# Fitting a minibinder to a thioredoxin-like protein

How can a small helical protein cover a surface where aromatic and small nonpolar residues lie beside charges of both signs? Burying the nonpolar patch risks taking water away from its charged neighbors. This is the problem posed by a site on a thioredoxin-like fold domain-containing protein from Methylobacteriaceae.

Target sequence: MRIDRRSFIAAAGLALACPRAAFALDIAATGSSLPDKAMGTGAQTLYVYMSMGCPSCAEFHRKTIAEVRRVLADAGRLRIVYREFPLDGRSYAAAMLARQAGDRYFEALDLLFAEQAFWMQAKDSGSAFRTLAARLGLPPGIVGTVATDRPLFDGIAAIRKHAITLGVSGTPTLFVQGEMYEGGLPAPVLISRFG

Starting binder, 90 residues long: DDDAGDVVLNSYIIRMILDDEPEDEDELEEAMRYFFGEGGEPEDVLERIENVYDETKEEADPGDENAQRFLEDLADLIERVRRVIRRNRQ

Co-folded model of the target and the binder:
């Protein structure tokens, strides 16, 4: 899935008008009132823009990030920040549900990636997400329209909108020491860059 | 996906279209097809936007300024999609 001419024009304009230092400061900010969701600690930060309906994001999370976390983040050498960039409406709803899990965000993320085919292919997506909410111990009314949790809806939209201004157009997209990498990077490369 | 009654899913897709900021009717039609995929025909999208509008209006507190702005955006989008439909019937 691609974002059309408008994202294309914005990315080109930013590349021409904004120095690298200005981009580094923009990357540190979510663009939203929502807090970052992070694993590990450290002076350096890996930013991961992902869509929960993206199969390569699920694989990247389970394989690459699991190793980088074990080697670097768990050792206090790296902070890994996940930022929502939903590519479709179902991924947006999944992002809402994961945020509604609060401190259990990454537990919810693991479930949503594991059950990706179920909720991406469900004819009734509302019913599918209510089933997943129940498995997470969340109240049945938490799954709803925009009006059900407007601050959260707008907060995720703001994260996505800010990411577009940074040049993000697909997932996974990484920011590694101020440089953008589309499609992710192998674990050995990430470990070398931050280790 | 022909589930015009899936207001949860449709509200998210519609927000993505609004954030894409299509400039004219050609870009709007392209955005509808891109984000809705199989269900991206203007007549089907119009029904989905109308359902999201009605649900949002029913659920929103009258003093919720962000909900009222979203309703305004939806109303504008409804009129834009109607223009696409009329154009396509030429």
């Amino acid at each position: 899935m691609r974002i059309d001419r408008r994202s294309f024009i914005a990315a080109a304009g930013l590349a021409l008008a904004c120095p690298r230092a200005a981009f580094a400061l923009d990357i540190a900010a979510t663009g939203s009132s929502l807090p970052d969701k992070a694993m590990g600690t450290g002076a350096q930060t890996l930013y991961v823009y992902m869509s929960m309906g993206c199969p390569s994001c699920a694989e990247f999370h389970r394989k690459t990030i699991a190793e980088v976390r074990r080697v670097l983040a768990d050792a206090g050498r790296l902070r890994i920040v996940y930022r929502e960039f939903p590519l479709d409406g179902r991924s947006y709803a999944a992002a809402m549900l994961a945020r509604q899990a609060g401190d259990r965000y990454f537990e919810a993320l693991d479930l949503l990636f594991a059950e990706q085919a179920f909720w991406m292919q469900a004819k009734d997506s509302g019913s599918a997400f209510r089933t997943l909410a129940a498995r997470l111990g969340l109240p049945p009314g938490i799954v709803g329209t925009v009006a059900t949790d407007r601050p959260l809806f707008d907060g995720i939209a703001a994260i996505r909108k800010h990411a577009i201004t940074l040049g993000v157009s697909g997932t996974p997209t990484l920011f590694v020491q101020g440089e953008m990498y589309e499609g992710g990077l192998p674990a050995p490369v990430l470990i070398s860059r931050f280790g | 996906d022909d589930d015009a009654g899936d207001v949860v899913l449709n509200s998210y897709i519609i927000r993505m279209i609004l954030d894409d900021e299509p400039e004219d009717e050609d870009e709007l039609e392209e955005a509808m097809r891109y984000f809705f995929g199989e269900g991206g025909e203007p007549e089907d999208v119009l029904e989905r936007i109308e359902n999201v509008y009605d649900e949002t209006k029913e659920e929103a507190d009258p003093g919720d300024e962000n909900a009222q702005r979203f309703l305004e955006d939806l109303a504008d989008l409804i009129e834009r999609v109607r223009r696409v439909i009329r154009r396509n019937r030429q």

All structures and effects on binding described here come from computation, not from laboratory measurement.

The binder meets the target mainly through helix 1. Each trial makes one edit to the running best, initially the starting design, and is compared with it.

## Trial 1: Y12G

What happens when Y12G removes an aromatic side chain from binder helix 1?

The variant scores far below the starting design. Binder Y12 lies against target G89, Y92, A93, M96 and F153 and hydrogen-bonds to the backbone of target G144. With glycine, the binder cannot be placed reliably. Lost packing and a more flexible helix are plausible causes, and Y12 stays.

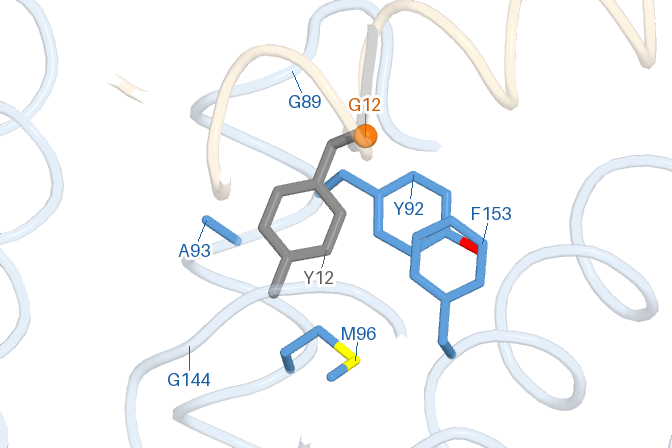
Y12G is overlaid on the earlier pose, with the old side chain gray, the new residue orange and target residues, including Y92, M96 and F153, blue. These views use one predicted model apiece and draw its polar contacts as dashes; the text follows the consensus of the predictions, so the two can differ.

## Trial 2: E27W

How does E27W, an exchange of acid for aromatic in binder helix 2, fare?

It is predicted to impair binding severely. Binder E27 forms a salt bridge with target R6, whereas the tryptophan variant has no dependable docking position. Either the lost charge pair or the added bulk could be responsible. E27 is kept.

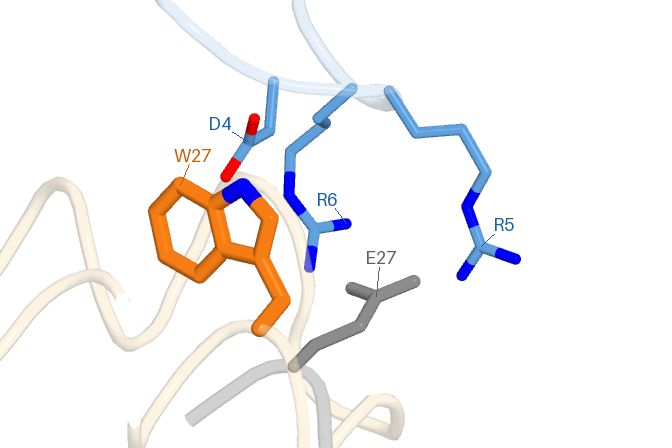
E27W is overlaid on the earlier pose beside target D4, R5 and R6.

## Trial 3: D19N

What does D19N do by turning an acid in binder helix 1 into an amide?

The edit is computed to be highly favorable and gives a new running best. Binder D19 only grazes target A157, while N19 makes a backbone hydrogen bond to target K161. Binder D6 and S11 gain packing on target S125 and T145, respectively, although binder R15 loses its salt bridge to target D154. A backbone bond needs no particular side chain, so the benefit may come from how the helix settles.

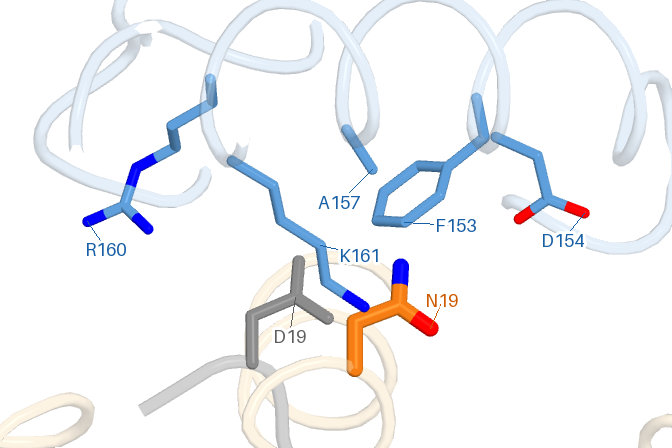
D19N is shown with target D154, A157 and K161.

## Trial 4: V8N

How does V8N, which makes a nonpolar position in binder helix 1 polar, compare?

It scores far below the running best and is dropped. Binder V8 rests on target G126, and with asparagine the model finds no convincing arrangement. An amide is probably costly to bury here, and asparagine is also a poor helix former.

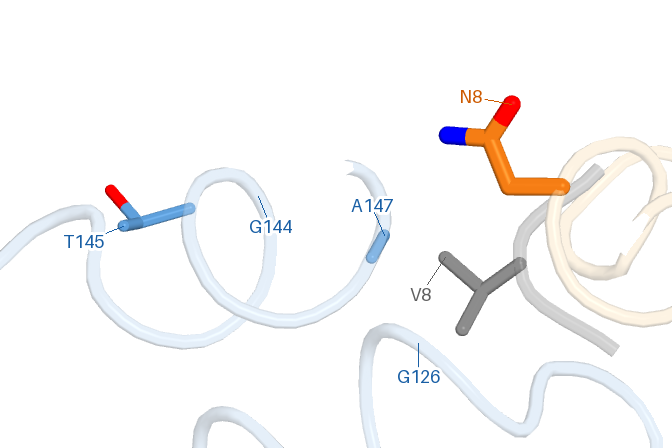
V8N appears beside target G126, G144, T145 and A147.

## Trial 5: I13S

What follows when I13S puts a small hydroxyl side chain into binder helix 1?

Predicted binding is greatly impaired, so I13 stays. Binder I13 merely brushes target G89, yet the serine variant cannot be docked with confidence. So slight a contact does not explain the result; isoleucine may support the binder's own fold.

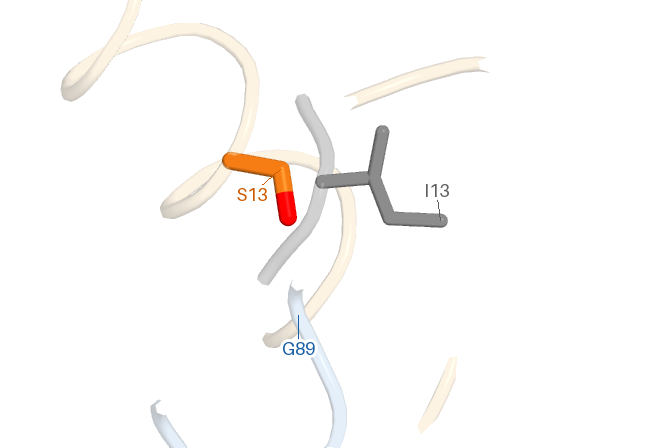
I13S is shown with target G89.

## Trial 6: N19L

What is the effect of N19L, which trades the binder's amide for a hydrocarbon?

It is computed to be strongly unfavorable, and N19 remains. Leucine lies against target F153 and A157, replacing the backbone hydrogen bond to target K161. In this design, the added nonpolar contact apparently does not make up for the arrangement that asparagine allows.

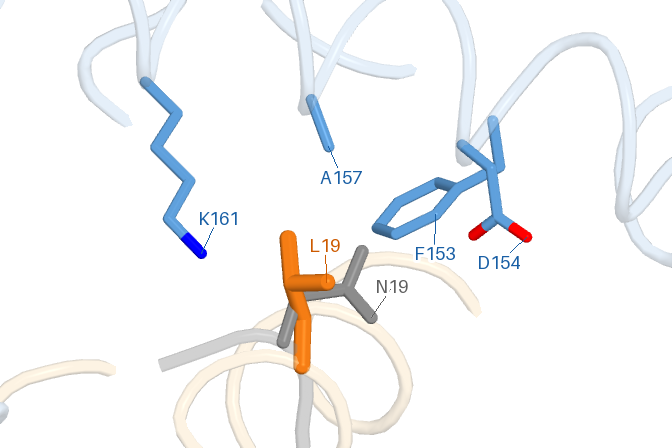
N19L is drawn with target F153, D154, A157 and K161.

## Trial 7: R15M

Where does the binder stand after R15M removes a positive charge from helix 1?

It scores far above the running best and takes its place. Both side chains contact target V146 and F153, but arginine also brings its charge close to target R150. Methionine probably preserves the useful packing while relieving that repulsion.

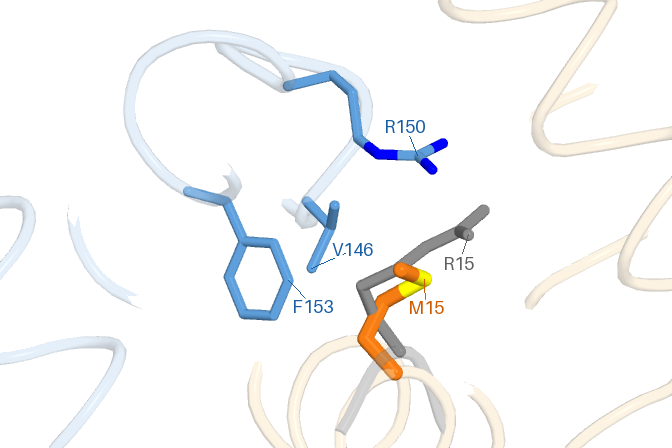
R15M appears with target V146, R150 and F153.

## Trial 8: A31W

What comes of enlarging a side chain in binder helix 2 with A31W?

The edit is predicted to impair binding and is not kept. Neither alanine nor tryptophan touches the target consistently, so the contacts offer no explanation. The large ring might disturb the binder's own helices.

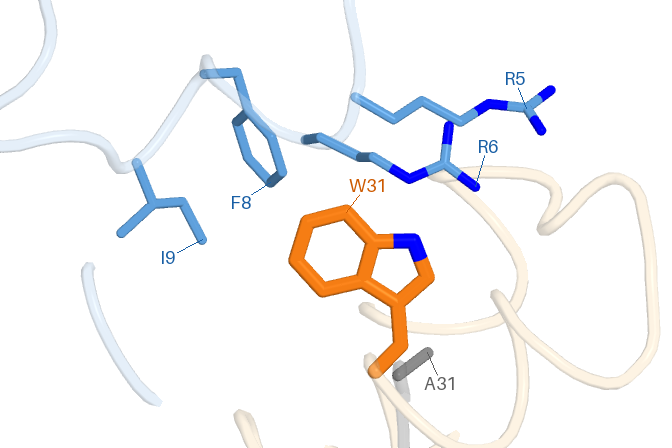
A31W is shown with target R5, R6, F8 and I9.

## Trial 9: F70S

How does F70S, from aromatic to small and polar in binder helix 4, turn out?

It scores about level with the running best, which keeps F70. Packing on target V146 and A147 gives way to a hydrogen bond with target R150. Binder R69 gains a salt bridge to target D154, and binder V7 loses contact with target T145. The polar gains may offset the lost packing.

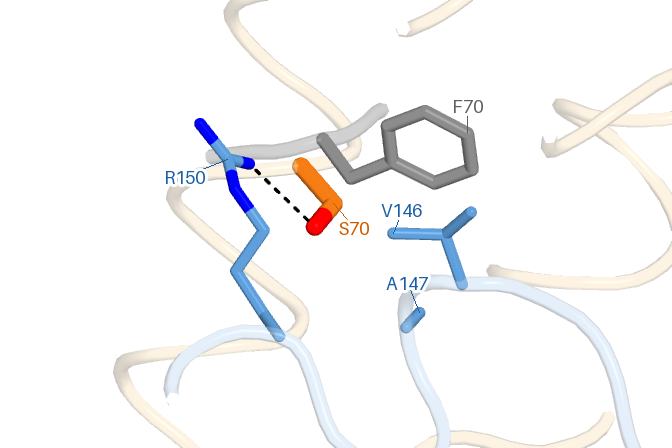
F70S is drawn beside target V146, A147 and R150.

## Trial 10: D6E

What happens when D6E lengthens an acid in the loop before binder helix 1?

The change is computed to be highly unfavorable, so D6 stays. Despite the nearby negative charge of target D124, aspartate nestles against target S125 and hydrogen-bonds to its backbone and side chain. Glutamate only skims target K123, D124 and S125. Binder V7, V8 and Y12 each lose some packing, although Y12 gains a hydrogen bond to the backbone of target G144. With charge unchanged, reach is the likely issue.

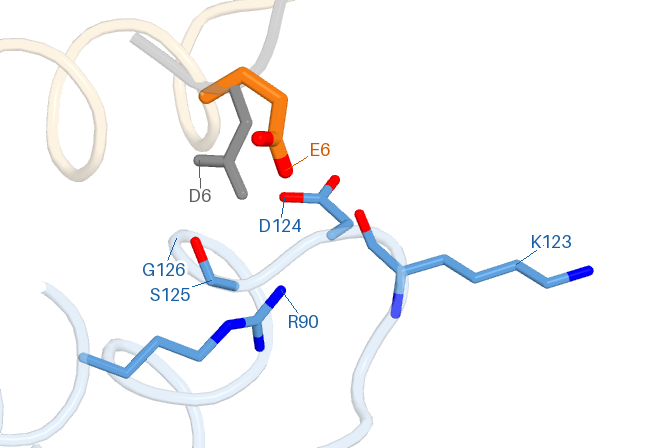
D6E appears with target K123, D124 and S125.

## Trial 11: L9R

What does L9R do by adding a positive charge to binder helix 1?

Predicted binding hardly changes, and L9 is retained. Leucine contacts target G89 and R90; arginine still lies along R90 despite their like charges. The binder shifts, its D6 forms a salt bridge with target R90, and its V8 trades target G144 for S125 and V143. These adjustments may balance the repulsion and lost packing on target T145.

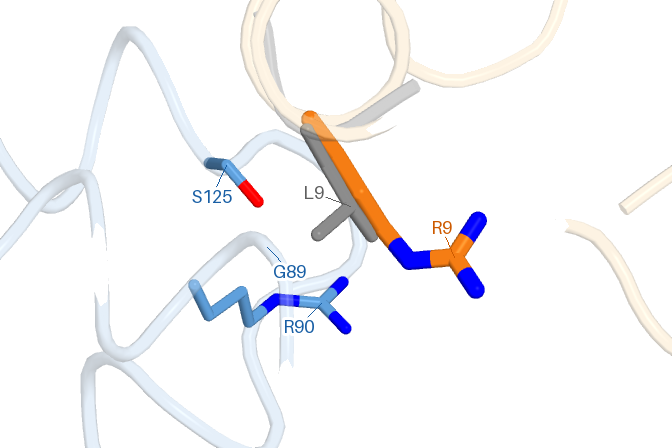
L9R is shown with target G89, R90 and S125.

## Trial 12: D20E

How does the longer acid of D20E fare in binder helix 1?

The edit is computed to be roughly neutral and is not carried forward. Binder D20 has no persistent target contact in the running best, and glutamate only just reaches target R160. Neither seems close enough to contribute much.

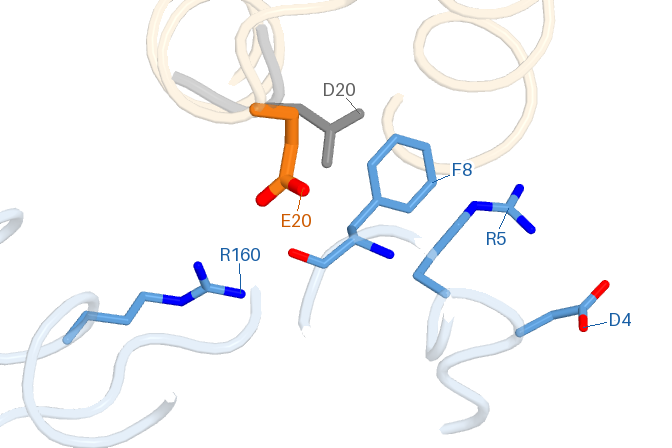
D20E is drawn with target D4, R5, F8 and R160.

## Trial 13: N19E

What follows when N19E returns a negative charge to binder position 19?

The variant scores about the same as the running best, so N19 stays. Here asparagine lightly touches target F153 and A157, while glutamate packs against F153. Binder Y12 gains contact with target T145, and binder R69 pairs with target D154. An acid is thus tolerated in this design, which cautions against explaining D19N by charge alone.

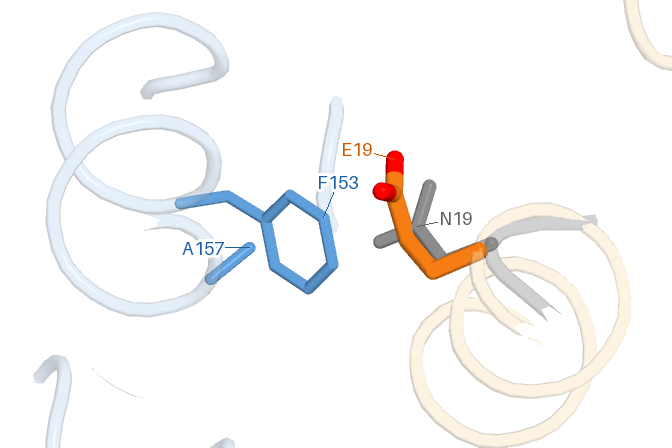
N19E appears beside target F153 and A157.

## Trial 14: M15W

How does M15W, with its large rigid ring at binder position 15, compare?

It is predicted to impair binding sharply, and M15 is kept. Tryptophan retains methionine's contacts with target V146 and F153 and adds target R150. However, binder V7 and S11 lose their packing on target T145 and V146, respectively. The ring may prop the neighboring helical turns away from the surface.

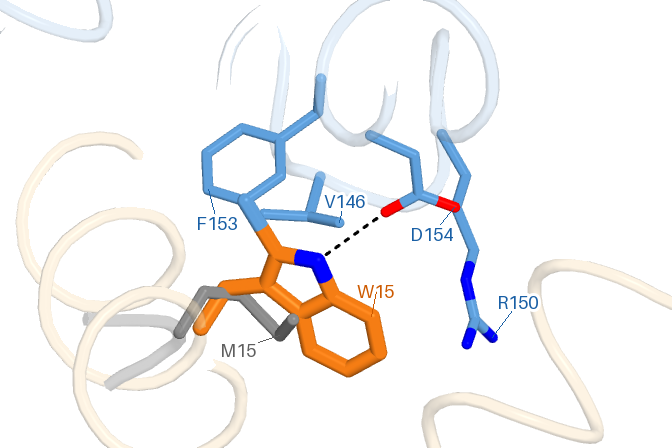
M15W is shown with target V146, R150, F153 and D154.

## Trial 15: Y12I

What is the effect of Y12I, a smaller, branched side chain at binder position 12?

It is predicted to improve binding, and the variant becomes the running best. Isoleucine keeps tyrosine's contacts with target G89, Y92, A93, M96 and F153, giving up V146. The pose shifts: binder V8, S11 and M15 gain target V143, A147 and T148, respectively, while contacts with target G144 and T145 are lost. Together with Y12G, this suggests that the patch needs nonpolar bulk but not a ring.

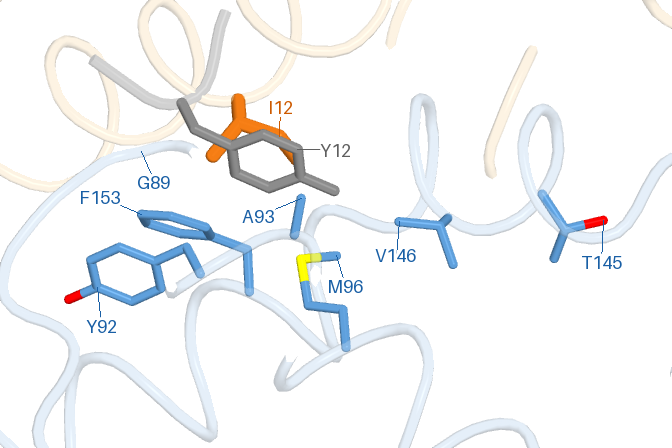
Y12I is drawn among target G89, Y92, A93, M96 and F153.

## Trial 16: N19Y

What comes of placing an aromatic ring at binder position 19 with N19Y?

Computed binding is essentially unchanged, and N19 remains. Asparagine now lies on target F153 and hydrogen-bonds to target D154 and K161. Tyrosine instead packs against target F153, D154 and A157, while binder D20, E30 and Y34 gain contacts with target R5, the two acids through salt bridges. These gains may compensate for the lost hydrogen bonds.

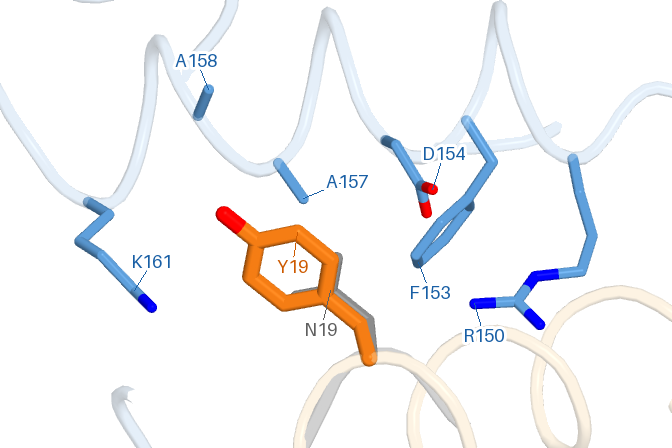
N19Y appears with target F153, D154, A157 and K161.

## Trial 17: M15K

What happens when M15K gives binder position 15 a flexible, charged side chain?

The variant scores far below the running best and is set aside. Methionine contacts target T148, D149, R150 and F153. Lysine keeps all but D149 and hydrogen-bonds to the backbone of target A147. Meanwhile, binder L18 loses contact with target R150, and binder N19 loses hydrogen bonds to target D154 and K161. As with arginine, positive charge near target R150 is a likely liability.

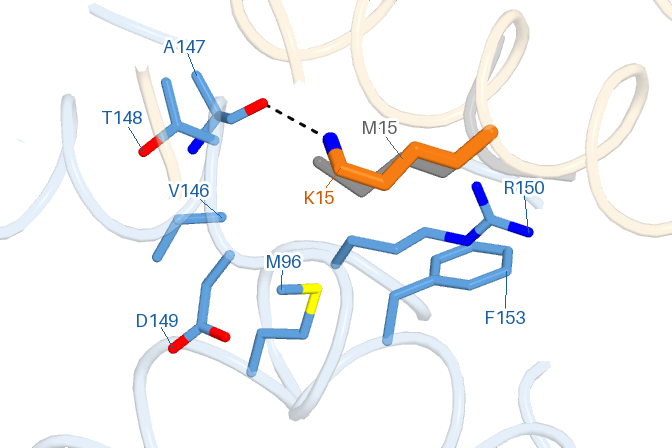
M15K is shown with target A147, T148, D149, R150 and F153.

## What this target wants from a binder

The best design overall carries Y12I, R15M and D19N. It scores far above the start, and its interface is predicted with confidence.

Final sequence: DDDAGDVVLNSIIIMMILNDEPEDEDELEEAMRYFFGEGGEPEDVLERIENVYDETKEEADPGDENAQRFLEDLADLIERVRRVIRRNRQ

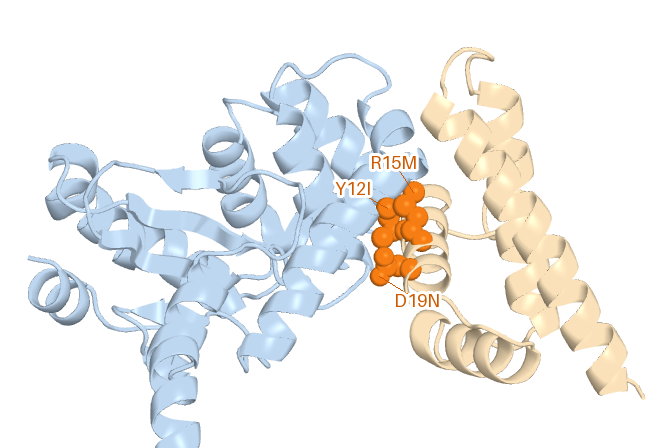
The whole final complex has the target in pale blue, the binder in pale orange and the side chains that differ from the start as orange spheres.

The predictions favor a nonpolar face on binder helix 1 with polar contacts at either end. At its center, binder position 12 covers the patch around target Y92, M96 and F153, with isoleucine preferred to tyrosine. Binder position 15 does best with flexible, uncharged methionine beside target R150. Binder V8 extends the face toward target G126 and V143, and binder M16, never varied, lies on target Y92 and F153.

At one end, a short aspartate at binder position 6 reaches both the backbone and side chain of target S125. At the other, binder N19 hydrogen-bonds to target D154 and K161. Glutamate and tyrosine match asparagine in the designs where they are tried, so this position follows no simple rule of charge or size. Binder positions 9, 20 and 70 each tolerate the one alternative tested.

In the binder, the predictions argue against glycine at 12, positive charge or a bulky ring at 15, a longer acid at 6, aspartate or leucine at 19, the small polar replacements at 8 and 13, and tryptophan at 27 or 31. They favor side chains that fit their own patch of the target while leaving the rest of helix 1 well seated.